A tryptophan lies among the helices of this site on a DNA alkylation repair protein from Pseudomonadota, with both hydrophobic and charged side chains nearby. The binder is a 122-residue nanobody. Every structure here, and every gain or loss in binding, comes from computation and has not been checked by experiment.

Target sequence: MKEANILTRKLINLFPEVEVRNTAKSILDSYGVESYEQEPVRVRLAIIKLSGSDIEELRKTTKAAKKDFRDILSWAEYPRQSIKWSFTNGLKNKKLAKKDRAEYKKWLNTY

Starting nanobody: QVQLQESGGGLVQPGGSLRLSCAASGFTFGNFVVSWVRQAPGEGREWVSAIIWNTGDTYYADSVKGRFTIARDNVKNTLYLLMDSLKSDDTAVYYCARYFGYNVGEESVDIWGQGTQVTVSS

Predicted complex (target, then binder):
Amino acid sequence: MKEANILTRKLINLFPEVEVRNTAKSILDSYGVESYEQEPVRVRLAIIKLSGSDIEELRKTTKAAKKDFRDILSWAEYPRQSIKWSFTNGLKNKKLAKKDRAEYKKWLNTY
Amino acid sequence: QVQLQESGGGLVQPGGSLRLSCAASGFTFGNFVVSWVRQAPGEGREWVSAIIWNTGDTYYADSVKGRFTIARDNVKNTLYLLMDSLKSDDTAVYYCARYFGYNVGEESVDIWGQGTQVTVSS
């Protein structure tokens, strides 16, 4: 399934009412306007995974993506590997990264 | 209007148990990190335990491993801390914290609770 089709399906499921969904689309479309804002469909998918059905979380997460989209991708696609400890160094673990990747791919293919 | 409200604190003897609750209102925890942080009188804040809300993965400070259990209830939008084998060193105000993002540190907290007092005294 192409990512653009997945994004449309996720938006319908998260925001079943048309007026709310149109607001969500408007917020998401503000990412990808600047020439340096890369991978808009992938980033928009990451945003909605992180924010769920909460419009204010969607605004906040979209704003964060416009500042640094790589954080948004990392958090959505690799949550276990992305966690950092201000009190300790973060640890990278290939097993956790594989588990994160598998779960994100599963989320892409489900409601 | 977003709020975190802790409850379940109290006075307990060493070796005792308590269950803390943190209810979110005005928002859902989403897919970010949520944690318990505590502060003893005259001390700085100490991170205690965290959970990645979406995955359910849990993390503990060395000082509480094996004694404390963090848990979530997605339906009730509530975070828990089960505290067993309590020691006088565990006496503190316990705060619930929601992070924006995945950096577990004070700079990333976007919503703090009001705190609940836990006192362990013989």

Numbering runs sequentially along each chain, with no antibody scheme. Each trial makes swaps in the baseline, the best nanobody so far.

What follows from swapping T to V at position 55, D to G at position 57 and E to D at position 107? In CDR2, T55 and D57 rest against target R80, with D57 forming a salt bridge, while E107 in CDR3 has no steady partner.

Predicted affinity falls sharply, and the variant cannot be placed reliably. Losing the salt bridge is a plausible cause, though the three swaps cannot be separated.

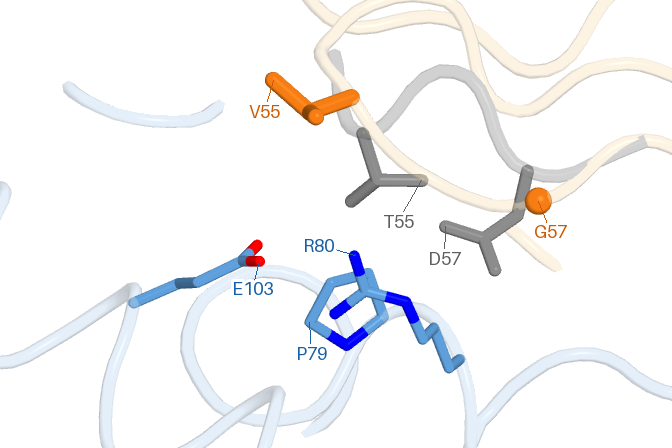
T to V at position 55 and D to G at position 57, overlaid on the baseline pose, with old side chains gray, new ones orange and target P79, R80 and E103 blue. These views use one predicted model apiece and draw its polar contacts as dashes; the text counts only contacts that most of the models share.

How does N to P at position 103 fare? This CDR3 asparagine hydrogen-bonds to target S86.

The variant is inferior by the score, and its pose is uncertain. Proline lacks the side-chain amide and restricts the backbone, either of which could unsettle the loop.

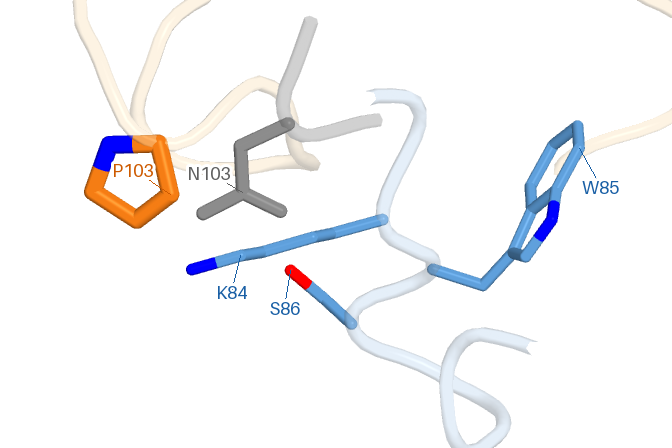
N to P at position 103, overlaid on the baseline pose near target K84, W85 and S86.

What if CDR3 takes R to H at position 98 and Y to D at position 102? R98 pairs with target E57 while sitting near the like charge of K60, and Y102 lies against target W75, P79, S82 and I83.

Predicted affinity falls, with no dependable pose to inspect. Histidine may fail to keep the salt bridge, and aspartate probably suits the largely hydrophobic patch poorly.

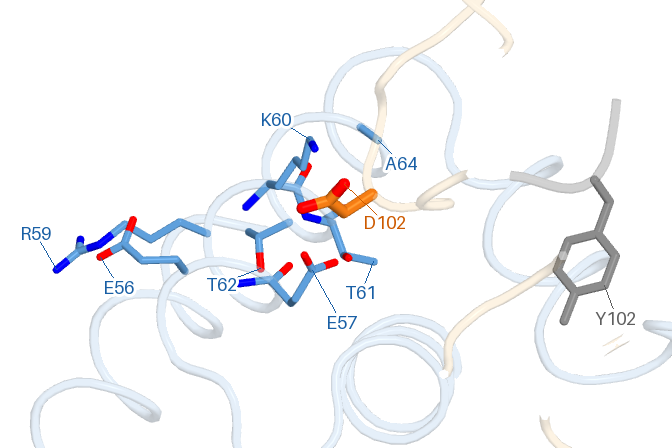
Y to D at position 102, overlaid on the baseline pose, with target E57, K60, T61 and A64.

Does G to R at position 105 matter? This CDR3 glycine makes no lasting contact with the target.

Predicted affinity rises, and R105 joins the baseline. Arginine finds no steady partner either, so the contacts leave the gain unexplained.

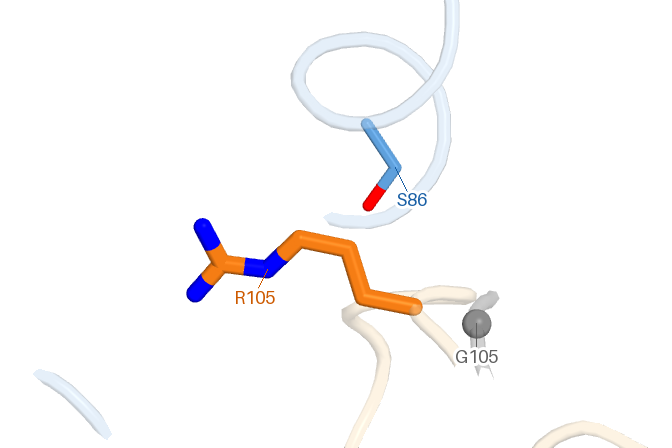
G to R at position 105, with target S86.

What comes of I to M at position 52, N to S at position 54 and N to Y at position 103? In CDR2, I52 touches target R80 and I83, and N54 grazes target K49. N103 still bonds to target S86.

The modelled interface improves, and all three swaps are kept. Y103 hydrogen-bonds to target D71 and packs against D71, W75, S82 and W85. M52 meets target P79 and I83, while S54 has no steady contact. Binder Y102 adds target L50 and a backbone-to-backbone hydrogen bond with I83, although binder N31, T55 and D57 lose some packing. The new tyrosine looks the likeliest contributor, but this trial does not isolate it.

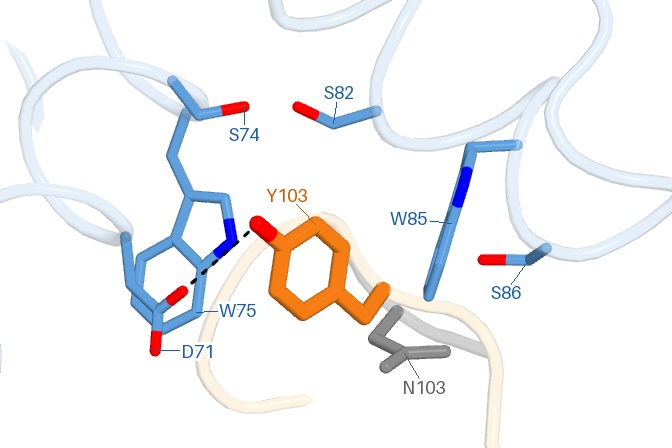
N to Y at position 103, among target D71, W75, S82 and W85.

Where do T to G at position 55, Y to F at position 102 and R to G at position 105 lead? T55 brushes target R80 and E103, and R105 has no fixed partner. Y102 contacts target L50, W75, P79 and I83, and holds the backbone bond.

By the score this variant is far inferior, and no trustworthy pose emerges. It undoes the favorable arginine swap, and the missing hydroxyl or added glycine flexibility may also cost something.

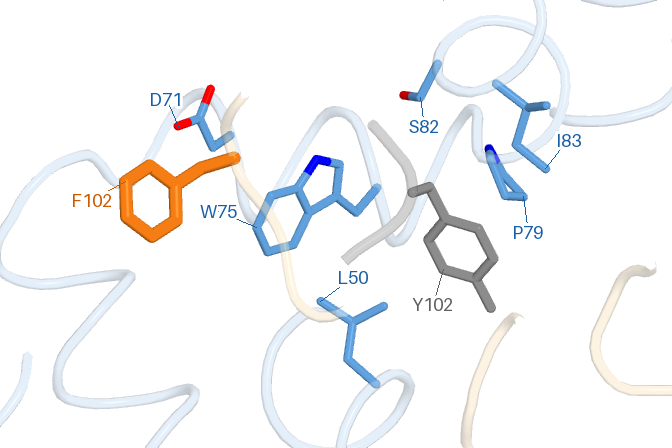
Y to F at position 102, overlaid on the baseline pose beside target L50, W75, P79 and I83.

What does N to D at position 31 do? In the current baseline, this CDR1 asparagine hydrogen-bonds to the backbone of target L50.

The modelled interface deteriorates. D31 holds no steady contact, and neighboring binder F32 shifts from target L50 to E57. Asparagine can donate a hydrogen bond to a backbone carbonyl whereas charged aspartate cannot, which may explain the loss.

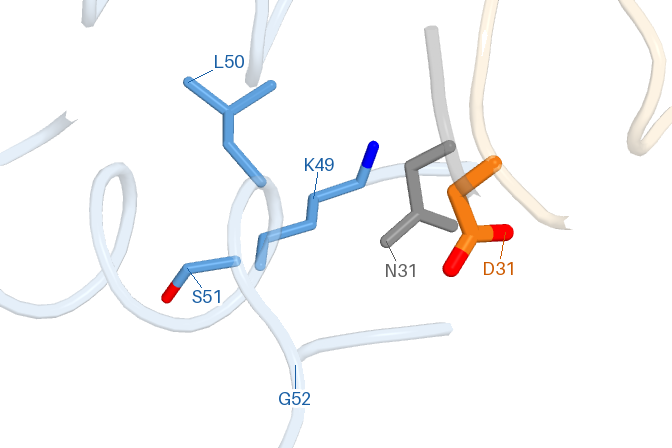
N to D at position 31, beside target K49, L50, S51 and G52.

How about F to H at position 32 with V to L at position 104? F32 in CDR1 leans on target L50. V104 in CDR3 touches target F87 and makes a backbone hydrogen bond to S86.

This pair is superior by the score and enters the baseline. H32 hydrogen-bonds to target E57, while L104 keeps valine's contacts and adds target I83. Binder N31 loses its bond to target L50, and binder D110 comes near the like charge of target E57. The new hydrogen bond, leucine's longer reach or both may outweigh those costs.

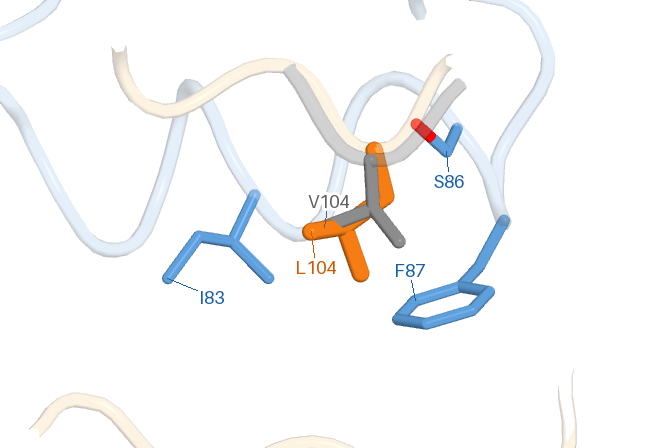
V to L at position 104, with target I83, S86 and F87.

What happens with N to S at position 31, G to V at position 101 and Y to T at position 103? N31 now bonds to the backbone of target K49, and G101 in CDR3 skims target W75. Y103 bonds to target D71 and packs against D71, W75 and S82.

Predicted affinity falls steeply, leaving no reliable pose. Threonine cannot match tyrosine's reach and valine may crowd the loop, but the share of each swap is unknown.

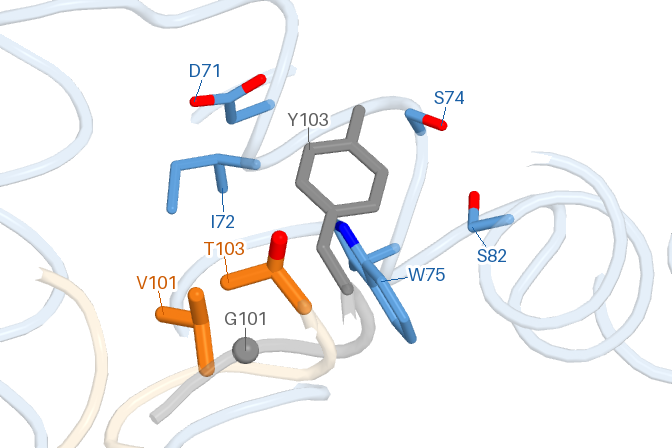
Y to T at position 103 and G to V at position 101, with target D71, W75 and S82.

And G to L at position 101 alone? The glycine makes only glancing contact with target W75.

The result is far inferior by the score, and its placement is uncertain. A lightly contacting glycine can still matter, perhaps because space is tight or because the loop needs its unusual backbone angles.

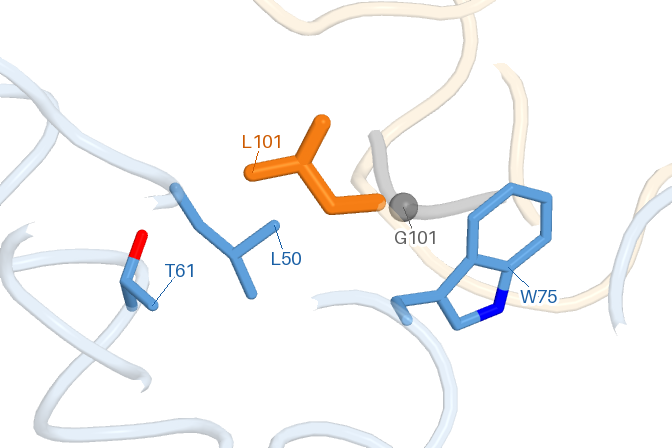
G to L at position 101, with target L50, T61 and W75.

What is the effect of N to F at position 31, H to R at position 32 and Y to I at position 103? The old residues hydrogen-bond to the target's K49 backbone, E57 and D71, respectively, and Y103 also supplies ring packing.

Predicted affinity falls. F31 lies against target K49 and L50, and R32 forms a salt bridge with target E57 and a hydrogen bond to T61. However, I103 only grazes target K84, and binder Y102 loses its backbone bond to target I83. Losses in CDR3 seem to outweigh the new CDR1 contacts.

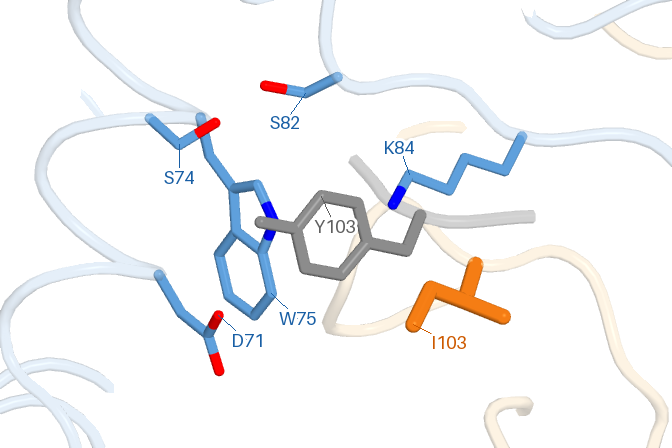
Y to I at position 103, with target D71, W75, S82 and K84.

How does CDR3 respond to R to H at position 98, Y to H at position 103 and L to E at position 104? R98 pairs with target E57, Y103 engages target D71, W75 and S82, and L104 meets target I83, S86 and F87.

The modelled interface deteriorates badly, and the nanobody adopts a different pose. H103 now rests on target K60, while H98 and E104 scarcely reach target F87 and K67, respectively. Disturbing three contact points, including putting a charge at a hydrophobic one, probably undermines the original arrangement.

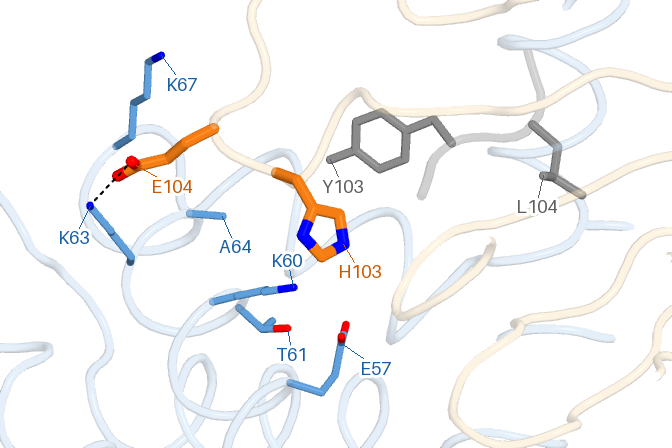
Y to H at position 103 and L to E at position 104, with the baseline overlaid on the variant's pose near target K60, A64 and K67.

What of F to W at position 100 with Y to S at position 103? F100 in CDR3 sits against target K60, T61, A64 and W75, and Y103 spans target D71, W75 and S82.

There is a large fall in predicted affinity. W100 retains phenylalanine's partners, but S103 merely brushes target W75 and S86. A new salt bridge from binder D57 to target K99 does not compensate. The missing tyrosine is the likelier cause, though tryptophan's bulk may contribute.

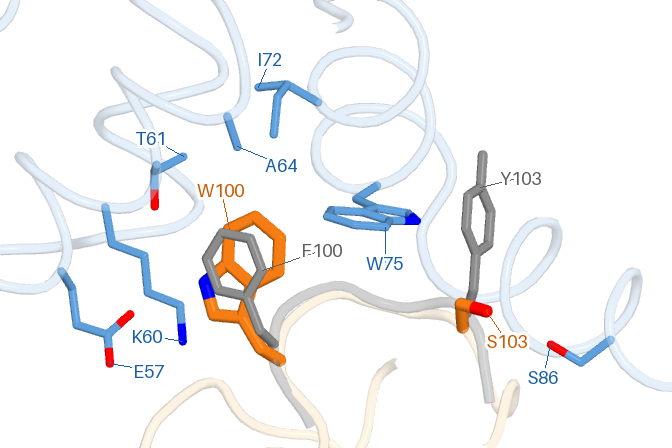
F to W at position 100 and Y to S at position 103, with target K60, T61, A64, W75 and S86.

What results from M to K at position 52 and F to T at position 100? M52 contacts target P79, R80 and I83, while F100 covers target K60, T61, A64 and W75.

This variant is greatly inferior by the score and has no convincing pose. Lysine would bring a positive charge near target R80, and threonine would cover less surface than the ring, so either could be responsible.

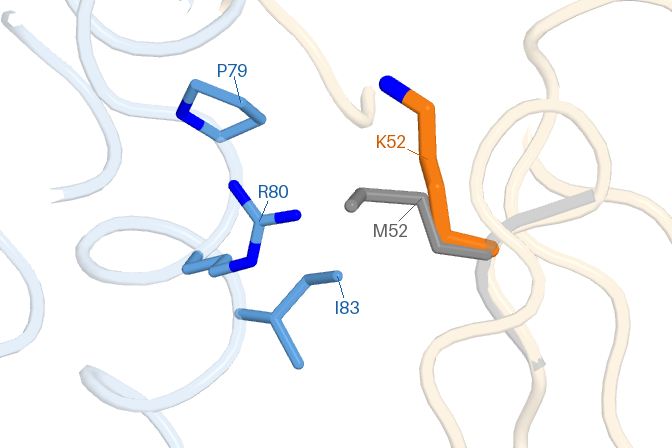
M to K at position 52, overlaid on the baseline pose by target P79, R80 and I83.

How does G to N at position 101 compare with the baseline, where glycine just reaches target W75?

The modelled interface deteriorates severely. N101 packs against target W75, but binder Y102 loses its backbone bond to target I83, and binder Y103 and Y59 lose target S82 and K84, respectively. Alongside the leucine trial, this suggests that a side chain here, polar or hydrophobic, disturbs how the loop sits.

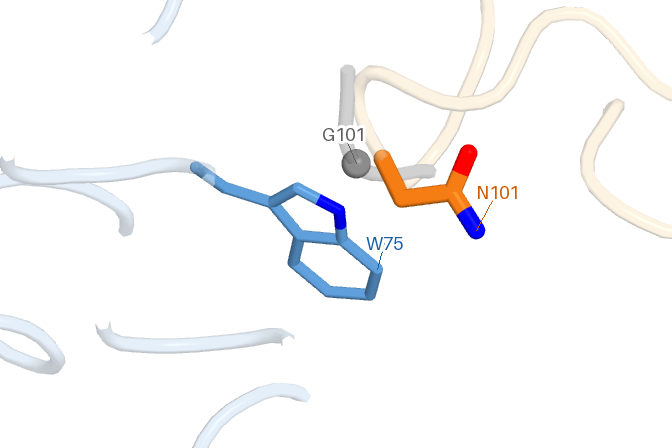
G to N at position 101, beside target W75.

What does T to E at position 55 bring? The threonine lightly touches target R80 and E103.

Predicted affinity is essentially unchanged, so the baseline keeps T55. E55 only skims target K49, P79, R80 and E103, while binder N31 and D57 gain packing on target L50 and R80, respectively. The position appears too peripheral for the charge to count.

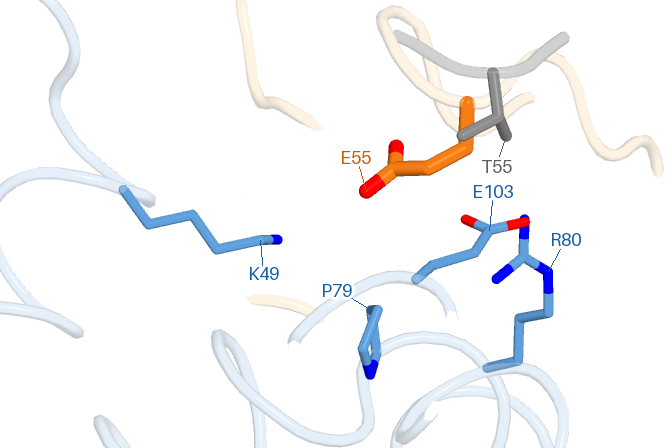
T to E at position 55, with target K49, P79, R80 and E103.

The best design overall is the baseline from the eighth trial, far superior to the start by the score and with a confidently modelled interface. It differs from the start in carrying H32, M52, S54, Y103, L104 and R105.

Its sequence is: QVQLQESGGGLVQPGGSLRLSCAASGFTFGNHVVSWVRQAPGEGREWVSAIMWSTGDTYYADSVKGRFTIARDNVKNTLYLLMDSLKSDDTAVYYCARYFGYYLREESVDIWGQGTQVTVSS

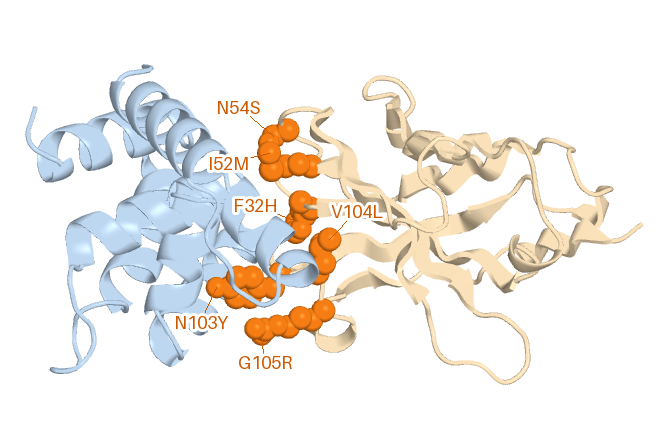
The whole final complex, with the target pale blue, the binder pale orange and side chains that differ from the start as orange spheres.

The predictions favor a binder that gathers aromatic CDR3 residues around target W75: F100, Y102 with its backbone bond to target I83, and Y103 with its hydrogen bond to target D71. They favor glycine at position 101 between those rings. Around target I83 and F87, the preferred design places hydrophobic or aromatic side chains, namely V33, W47, M52, Y59 and L104. Its polar contacts join N31 to the target's K49 backbone, H32 and R98 to target E57, D57 to target R80, and D110 to target K60. Binder R105 is favored for no evident structural reason.

Single swaps in the binder argue against leucine or asparagine at 101, proline at 103 and aspartate at 31. With less certainty, combined swaps argue against shrinking the CDR3 aromatics, putting charges at 52 or 104, and giving up the salt bridges of binder D57 and R98.